The target was the CRISPR system Cms protein Csm2, from Bacteroidota: MEDLDKIHPEQLIKAAEDKGKALSKNLKTNQVRNFFSAVLSIKNKVELMGNDFKFNEIETELILLKPKLAYAAGRQTSVRPFKEFVDEALEALIKAKDKKKALENFFSLVESFVAYHKYHGGN

The starting design was a 68-residue minibinder: QSIDEQIEQTRKDIFYTIDWLSDLFKELYKAFKNGASDDTIDDIIDNIEETARAKKLAIQVYKRLKNA

Modelled complex:
């Protein structure tokens, strides 16, 4: 997921669908739903900032998503491919020049992943 | 994205957190009934708190969008 601030919507959706399908059997919906709750908190904080967006106000919470998934992967090895997917996206987000656009694409990526994981039979 | 579309997406986020909280309370009940470990119970409680916070923030966004 290089250049998360510049990725085309079709590439974003394809990445989310391919990963959601690939993980639908072994990754439990509870792990996805727990992670998505954390992402939604960040998304809504960004929305509440509006035009006063400051990346440093949510940067720590974004970085803390990594140990959250590492802990989950340590308890259930089926989480590891999901951790790797999210870590790649977070690395791309941190490297992006347009932090706001990269964040918006990160949220869309996760939301689409959640939808496709459920669509392909995740419980 | 229009303001009406933002309001609708935020409503979906609110309903998602409500549905997940409902399932988490069922998991907590089952964990106690089945004698789950303290760590398992603590994890469920942490997820309840996190999801409730996500719900509260989503409702704050919804209120702001309605009043914009």
């Amino acid at each position: 997921m290089e250049d998360l601030d510049k990725i085309h919507p079709e590439q974003l959706i394809k990445a989310a669908e391919d990963k959601g399908k690939a993980l639908s059997k072994n990754l439990k919906t509870n792990q996805v739903r727990n992670f998505f709750s954390a992402v939604l908190s960040i998304k809504n904080k960004v929305e509440l900032m509006g035009n006063d967006f400051k990346f440093n106000e949510i940067e720590t919470e974004l970085i803390l998503l990594k140990p959250k998934l590492a802990y989950a992967a340590g308890r259930q090895t089926s989480v590891r491919p999901f951790k790797e997917f999210v870590d790649e996206a977070l690395e791309a987000l941190i490297k992006a020049k347009d932090k706001k656009k990269a964040l918006e694409n990160f949220f869309s990526l996760v939301e689409s992943f959640v939808a496709y994981h459920k669509y392909h039979g995740g419980n | 994205q229009s303001i009406d579309e933002q309001i609708e997406q935020t409503r979906k986020d609110i309903f998602y957190t409500i549905d997940w909280l409902s399932d988490l309370f069922k998991e907590l009940y089952k964990a106690f009934k089945n004698g789950a470990s303290d760590d398992t119970i603590d994890d469920i409680i942490d997820n309840i708190e996190e999801t409730a916070r996500a719900k509260k923030l989503a409702i704050q966004v919804y209120k702001r969008l309605k009043n914009a």

The site was a helical surface running from target N30 to L48, joined by K68, Y71 and R75. Binder helix 1 lay along target R33, F36 and L40, while helix 2 ran past target S37 and S41 toward L48. All structures and outcomes here were computed, and no affinity was measured. Every change named is in the binder, and the baseline is the best design up to that point.

Round 1 made W20H, in helix 1, and the predicted call was that binding went up. Tryptophan had rested against target N30, R33 and N34, hydrogen bonding to N34. The smaller histidine let go of N30, kept the rest and added a hydrogen bond to the N34 backbone, so a compact polar ring may have suited this polar patch. Nearby, binder N47 switched its hydrogen bond from target N34 to K68, and binder T40 gained one to target R75. W20H entered the baseline.

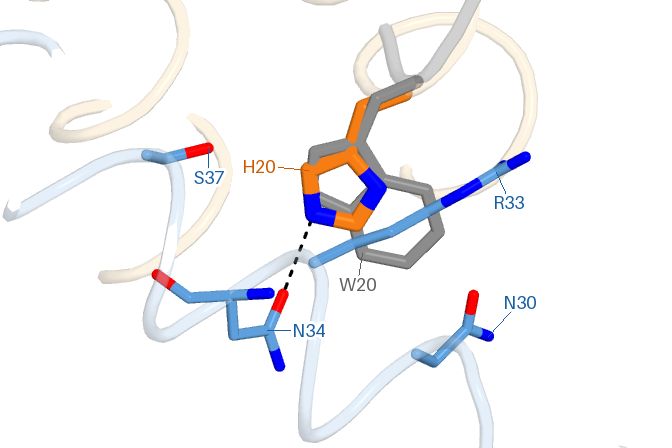
W20H beside target N30, R33, N34 and S37, with the old side chain gray, the new one orange and target residues blue. Only one of the repeated predictions is pictured each time, with dashes for its possible hydrogen bonds; some don't hold up in repeat predictions, and the text doesn't count them.

In round 2, the variant with Y16F and A68Q gained a great deal of predicted affinity. In helix 1, tyrosine had touched target R33 and F36, and phenylalanine also reached L40. Shedding the hydroxyl plausibly suited these largely hydrophobic neighbors. Loop position 68 had no lasting target contact either way, though this round could not divide the credit. Both changes were carried forward.

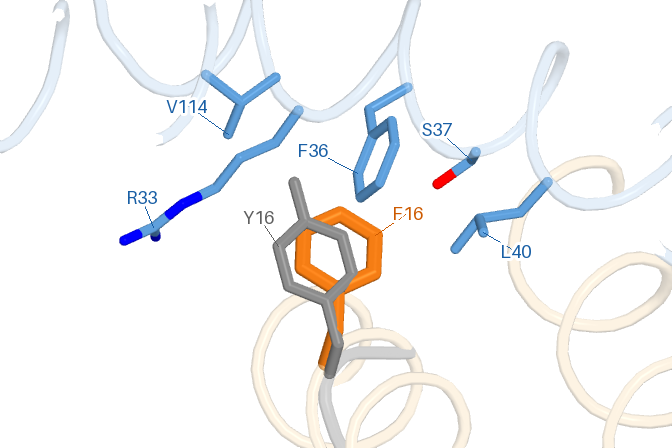
Y16F among target R33, F36, S37, L40 and V114.

Round 3 paired F16K with D23S, both in helix 1, and the predictions suggested much worse binding than the baseline's. No reliable placement emerged, so the new contacts were unknown. The changes removed the ring lying against target R33, F36 and L40 and the acid paired with R33, and either loss could have mattered. Neither change was kept.

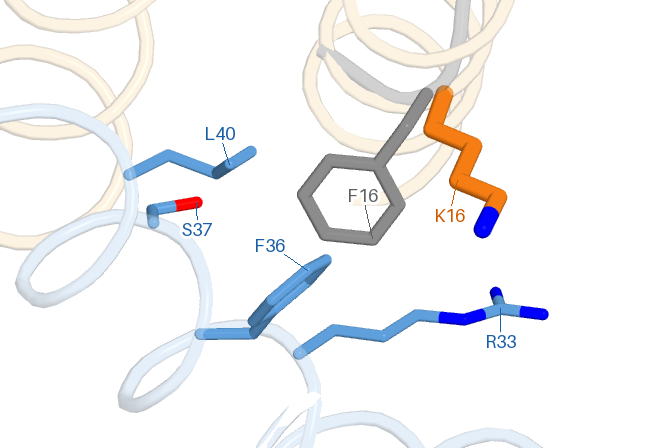
F16K laid onto the earlier design's pose, near target R33, F36, S37 and L40.

In round 4, N47D and L57V in helix 2 appeared to leave the modelled binder far worse at binding. Aspartate stayed against target N34 and added a hydrogen bond to it. Valine kept target K45 but traded S41 for N44. Farther off, binder H20 lost its bond to the target N34 backbone, and binder E27 its bond to target N30. The helices may have settled differently, but neither change could be singled out, and both were dropped.

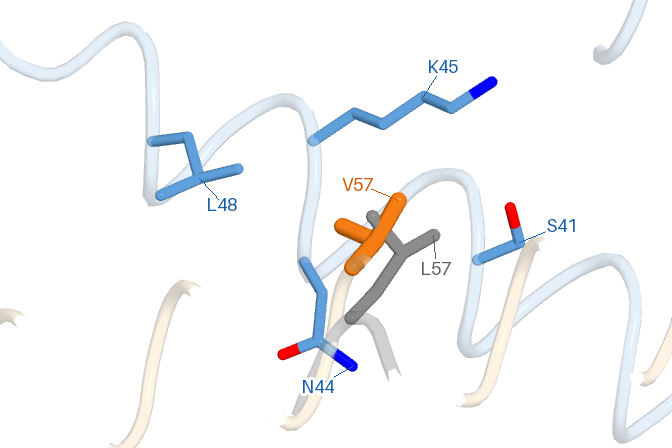
L57V near target S41, N44, K45 and L48.

Round 5 combined N47R and E50Y in helix 2, giving a much weaker predicted binder. Asparagine had sat against target N34, while glutamate had touched target A38 and formed a salt bridge with K68. The variant could not be placed with confidence. Removing an acid and adding a positive charge near that lysine was a plausible cause, as was the extra bulk. The baseline stood.

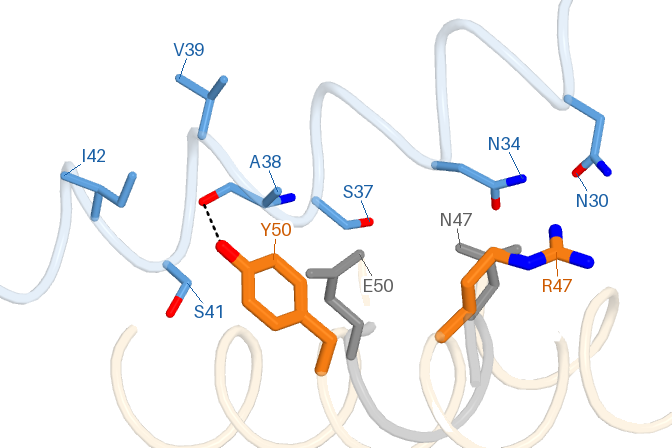
E50Y and N47R near target N34, S37, A38 and S41.

For round 6, with Q6R and E27M in helix 1, the computed verdict was that binding rose. Glutamine had made no lasting contact, whereas arginine formed a salt bridge with target E47. Methionine replaced glutamate's hydrogen bond to target N30 with side-chain packing, and binder D13 gained a hydrogen bond to target N44. The new charge pair was an appealing explanation, but its share was not isolated. Both changes joined the baseline.

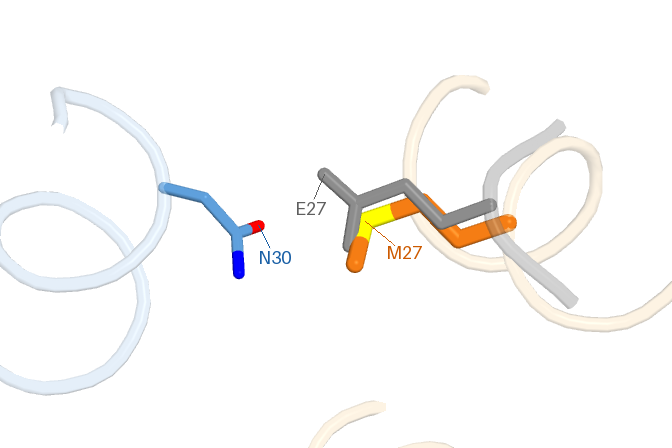
E27M beside target N30.

In round 7, the A54Y variant lost much of its predicted affinity. Alanine, in helix 2, had nestled against target S37, with a backbone hydrogen bond involving target S41. Tyrosine touched S37, A38 and S41, but that bond disappeared, as did binder D13's links to target K43 and N44 and binder N47's to target K68. The ring probably needed more room than this close approach allowed. Alanine stayed.

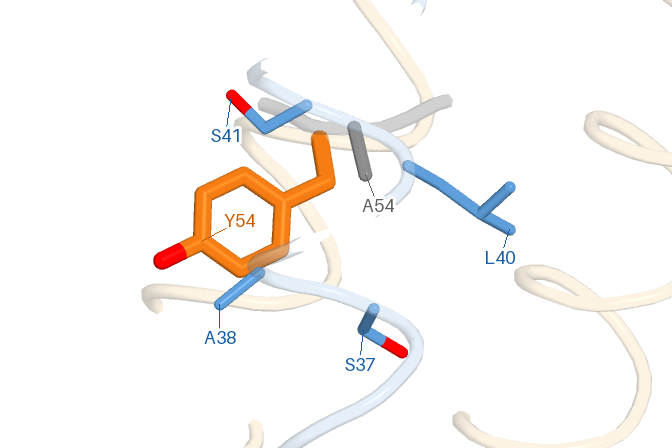
A54Y against target S37, A38, L40 and S41.

Round 8 made M27V and A54F, which were expected to bind far worse than the baseline. With no trustworthy pose, it was unclear what replaced methionine's contact with target N30 or alanine's with S37 and S41. Crowding by another ring at binder position 54 would fit the previous round, although valine may have contributed. Both were discarded.

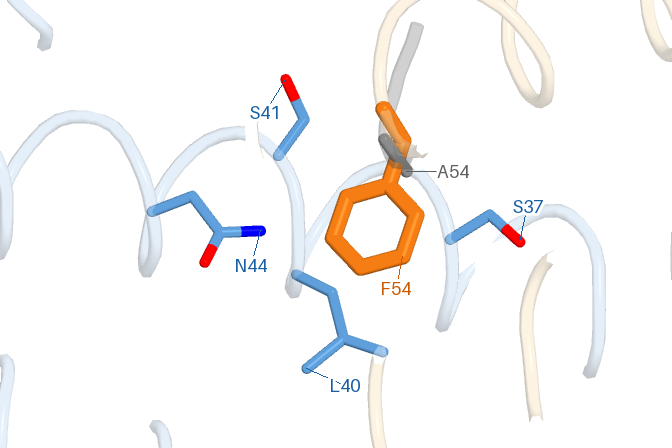
A54F near target S37, L40, S41 and N44.

In round 9, D39E appeared to leave the modelled binder no better or worse at binding. Aspartate, in helix 2, had only grazed target Y71 and R75. The longer glutamate hydrogen bonded to Y71 and formed a salt bridge with R75. These contacts did not explain the flat result, though polar pairs at an interface edge often gain little over contact with water. The change was not adopted.

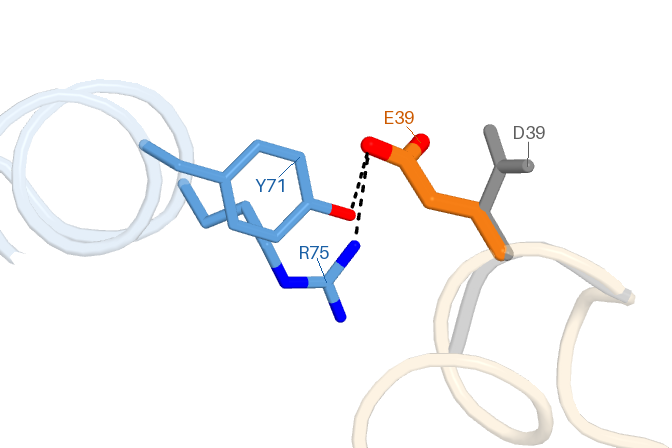
D39E beside target Y71 and R75.

Round 10 combined N47D and A54V into a weaker predicted binder. Aspartate hydrogen bonded to target N34, but asparagine's bond to K68 was gone. Valine touched target L40 and S41, giving up alanine's S37 contact and backbone hydrogen bond. Binder T51 also lost its bond to target S37. Even modest bulk at position 54 may have displaced helix 2, though N47D could have shared the blame. Neither was retained.

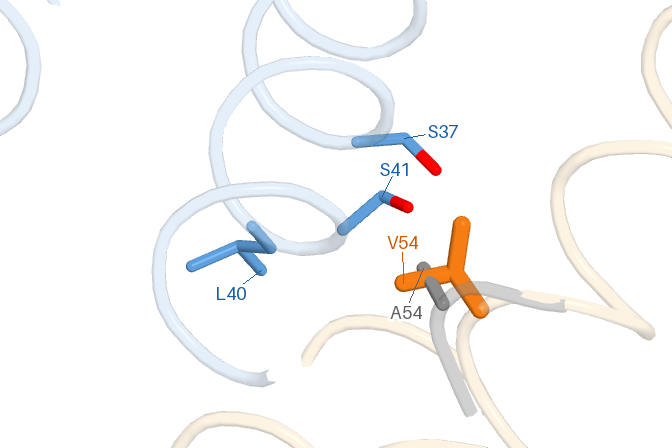
A54V near target S37, L40 and S41.

Round 11 made D13V, in helix 1, and the prediction was that binding went down. Aspartate had touched target L40 while forming a salt bridge with K43 and a hydrogen bond with N44. Valine kept only the L40 contact, which suggested that the polar partners were worth more than a hydrophobic side chain here. Aspartate remained.

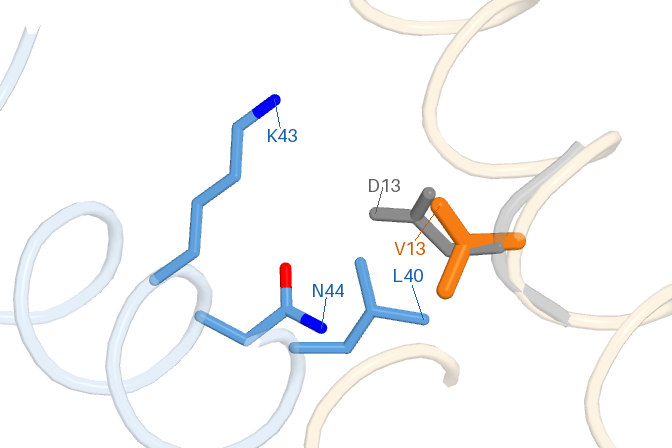
D13V beside target L40, K43 and N44.

In round 12, the F16Y variant lost predicted affinity. Both rings touched target R33, F36 and L40, so the contacts alone did not account for the difference. The hydroxyl may have been costly to bury in hydrophobic surroundings. This lone reversal supported a role for phenylalanine in the round 2 gain, and F16 stayed.

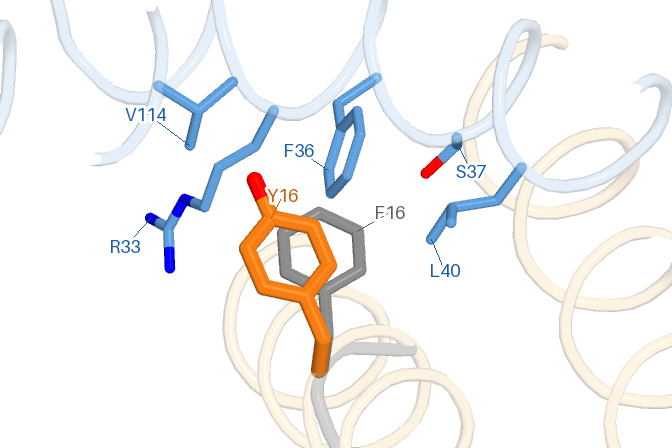
F16Y among target R33, F36, S37, L40 and V114.

Round 13 paired Q1K with D39E, and the predictions suggested binding about equal to the baseline's. Position 1, in the terminal loop, made no lasting target contact as either residue. Glutamate again turned a glancing approach into bonds with target Y71 and R75, again without evident benefit. Neither change was taken up.

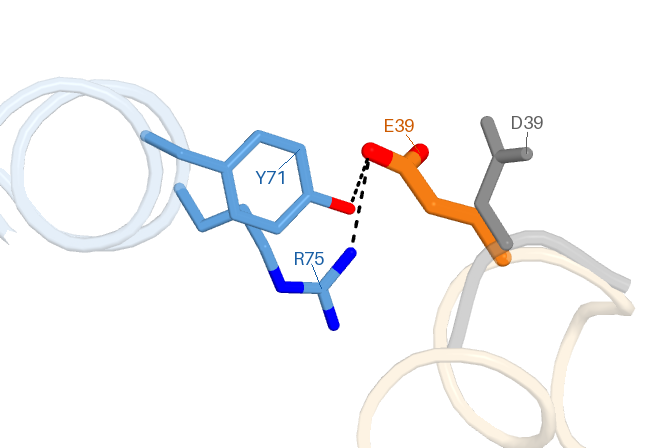
D39E near target Y71 and R75.

In round 14, A36D seemed to leave modelled binding where it was. Neither alanine nor aspartate at this loop position stayed in touch with the target, so the added charge presumably met only water. The baseline was unchanged.

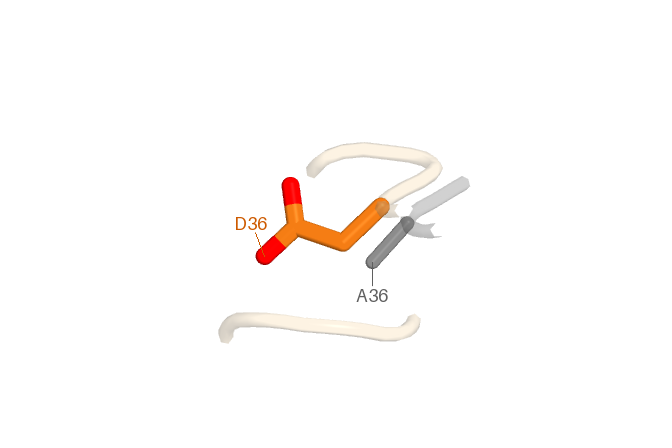
A36D, with no target residue close enough to draw.

Round 15 made F16K alone, producing a far weaker predicted binder. Lysine held none of the ring's contacts with target R33, F36 and L40. Binder D13 also lost target K43 and N44, and binder H20 lost the target N34 backbone. A charged, flexible chain probably could not seat helix 1 on this hydrophobic patch beside an arginine. The change was rejected, and it might by itself have explained round 3.

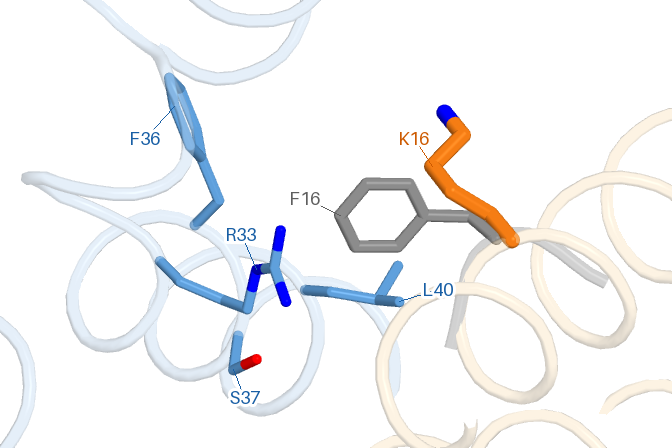
F16K near target R33, F36, S37 and L40.

For round 16, with M27E and E50K, the computed call was that binding fell. Glutamate at 27 restored the hydrogen bond to target N30 in place of methionine's packing. Lysine at 50 lost the A38 contact and K68 salt bridge, only brushing target S41 and K68, and binder D13 lost its bond to target N44. Charge repulsion from K68 was a likely contributor, but the two changes were not separated. Both were dropped.

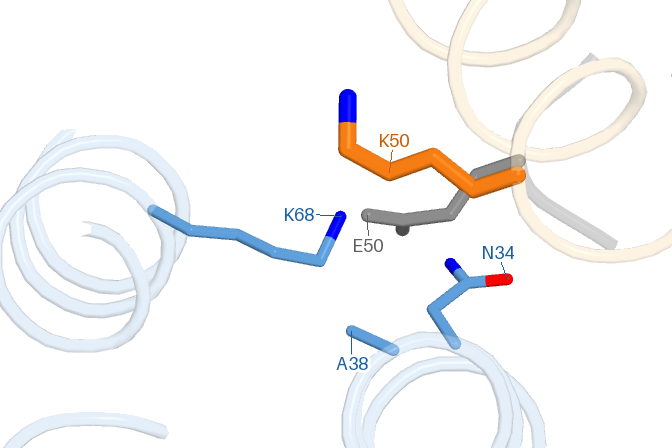
E50K near target N34, A38 and K68.

The best design overall came from round 6 and carried Q6R, Y16F, W20H, E27M and A68Q. It had a confidently modelled interface and was predicted to bind far better than the start.

Its sequence was: QSIDERIEQTRKDIFFTIDHLSDLFKMLYKAFKNGASDDTIDDIIDNIEETARAKKLAIQVYKRLKNQ

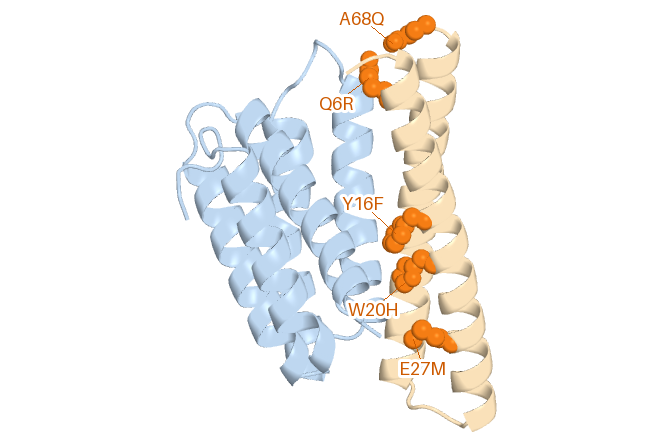
The final complex, with the target pale blue, the binder pale orange and side chains differing from the start as orange spheres.

On binder helix 1, the predictions favored phenylalanine at 16 against target R33, F36 and L40, histidine at 20 bonding to target N34, and aspartate at 13 reaching target K43 and N44. Arginine at 6, opposite target E47, and methionine at 27, against target N30, were favored as a pair. On helix 2, they favored a small alanine at 54 beside target S37 and S41. Less directly, they supported keeping binder D23 by target R33, binder N47 and E50 by target K68, and binder L57 by target S41. Binder Q60, V61 and R64 covered target L48 but went untested.

The predictions argued against a hydroxyl or positive charge at binder position 16, bulk at 54 and loss of the acid at 13, and more tentatively against positive charge facing target K68. Extra bonds to target Y71 and R75, and an added charge in the connecting loop, brought no predicted gain.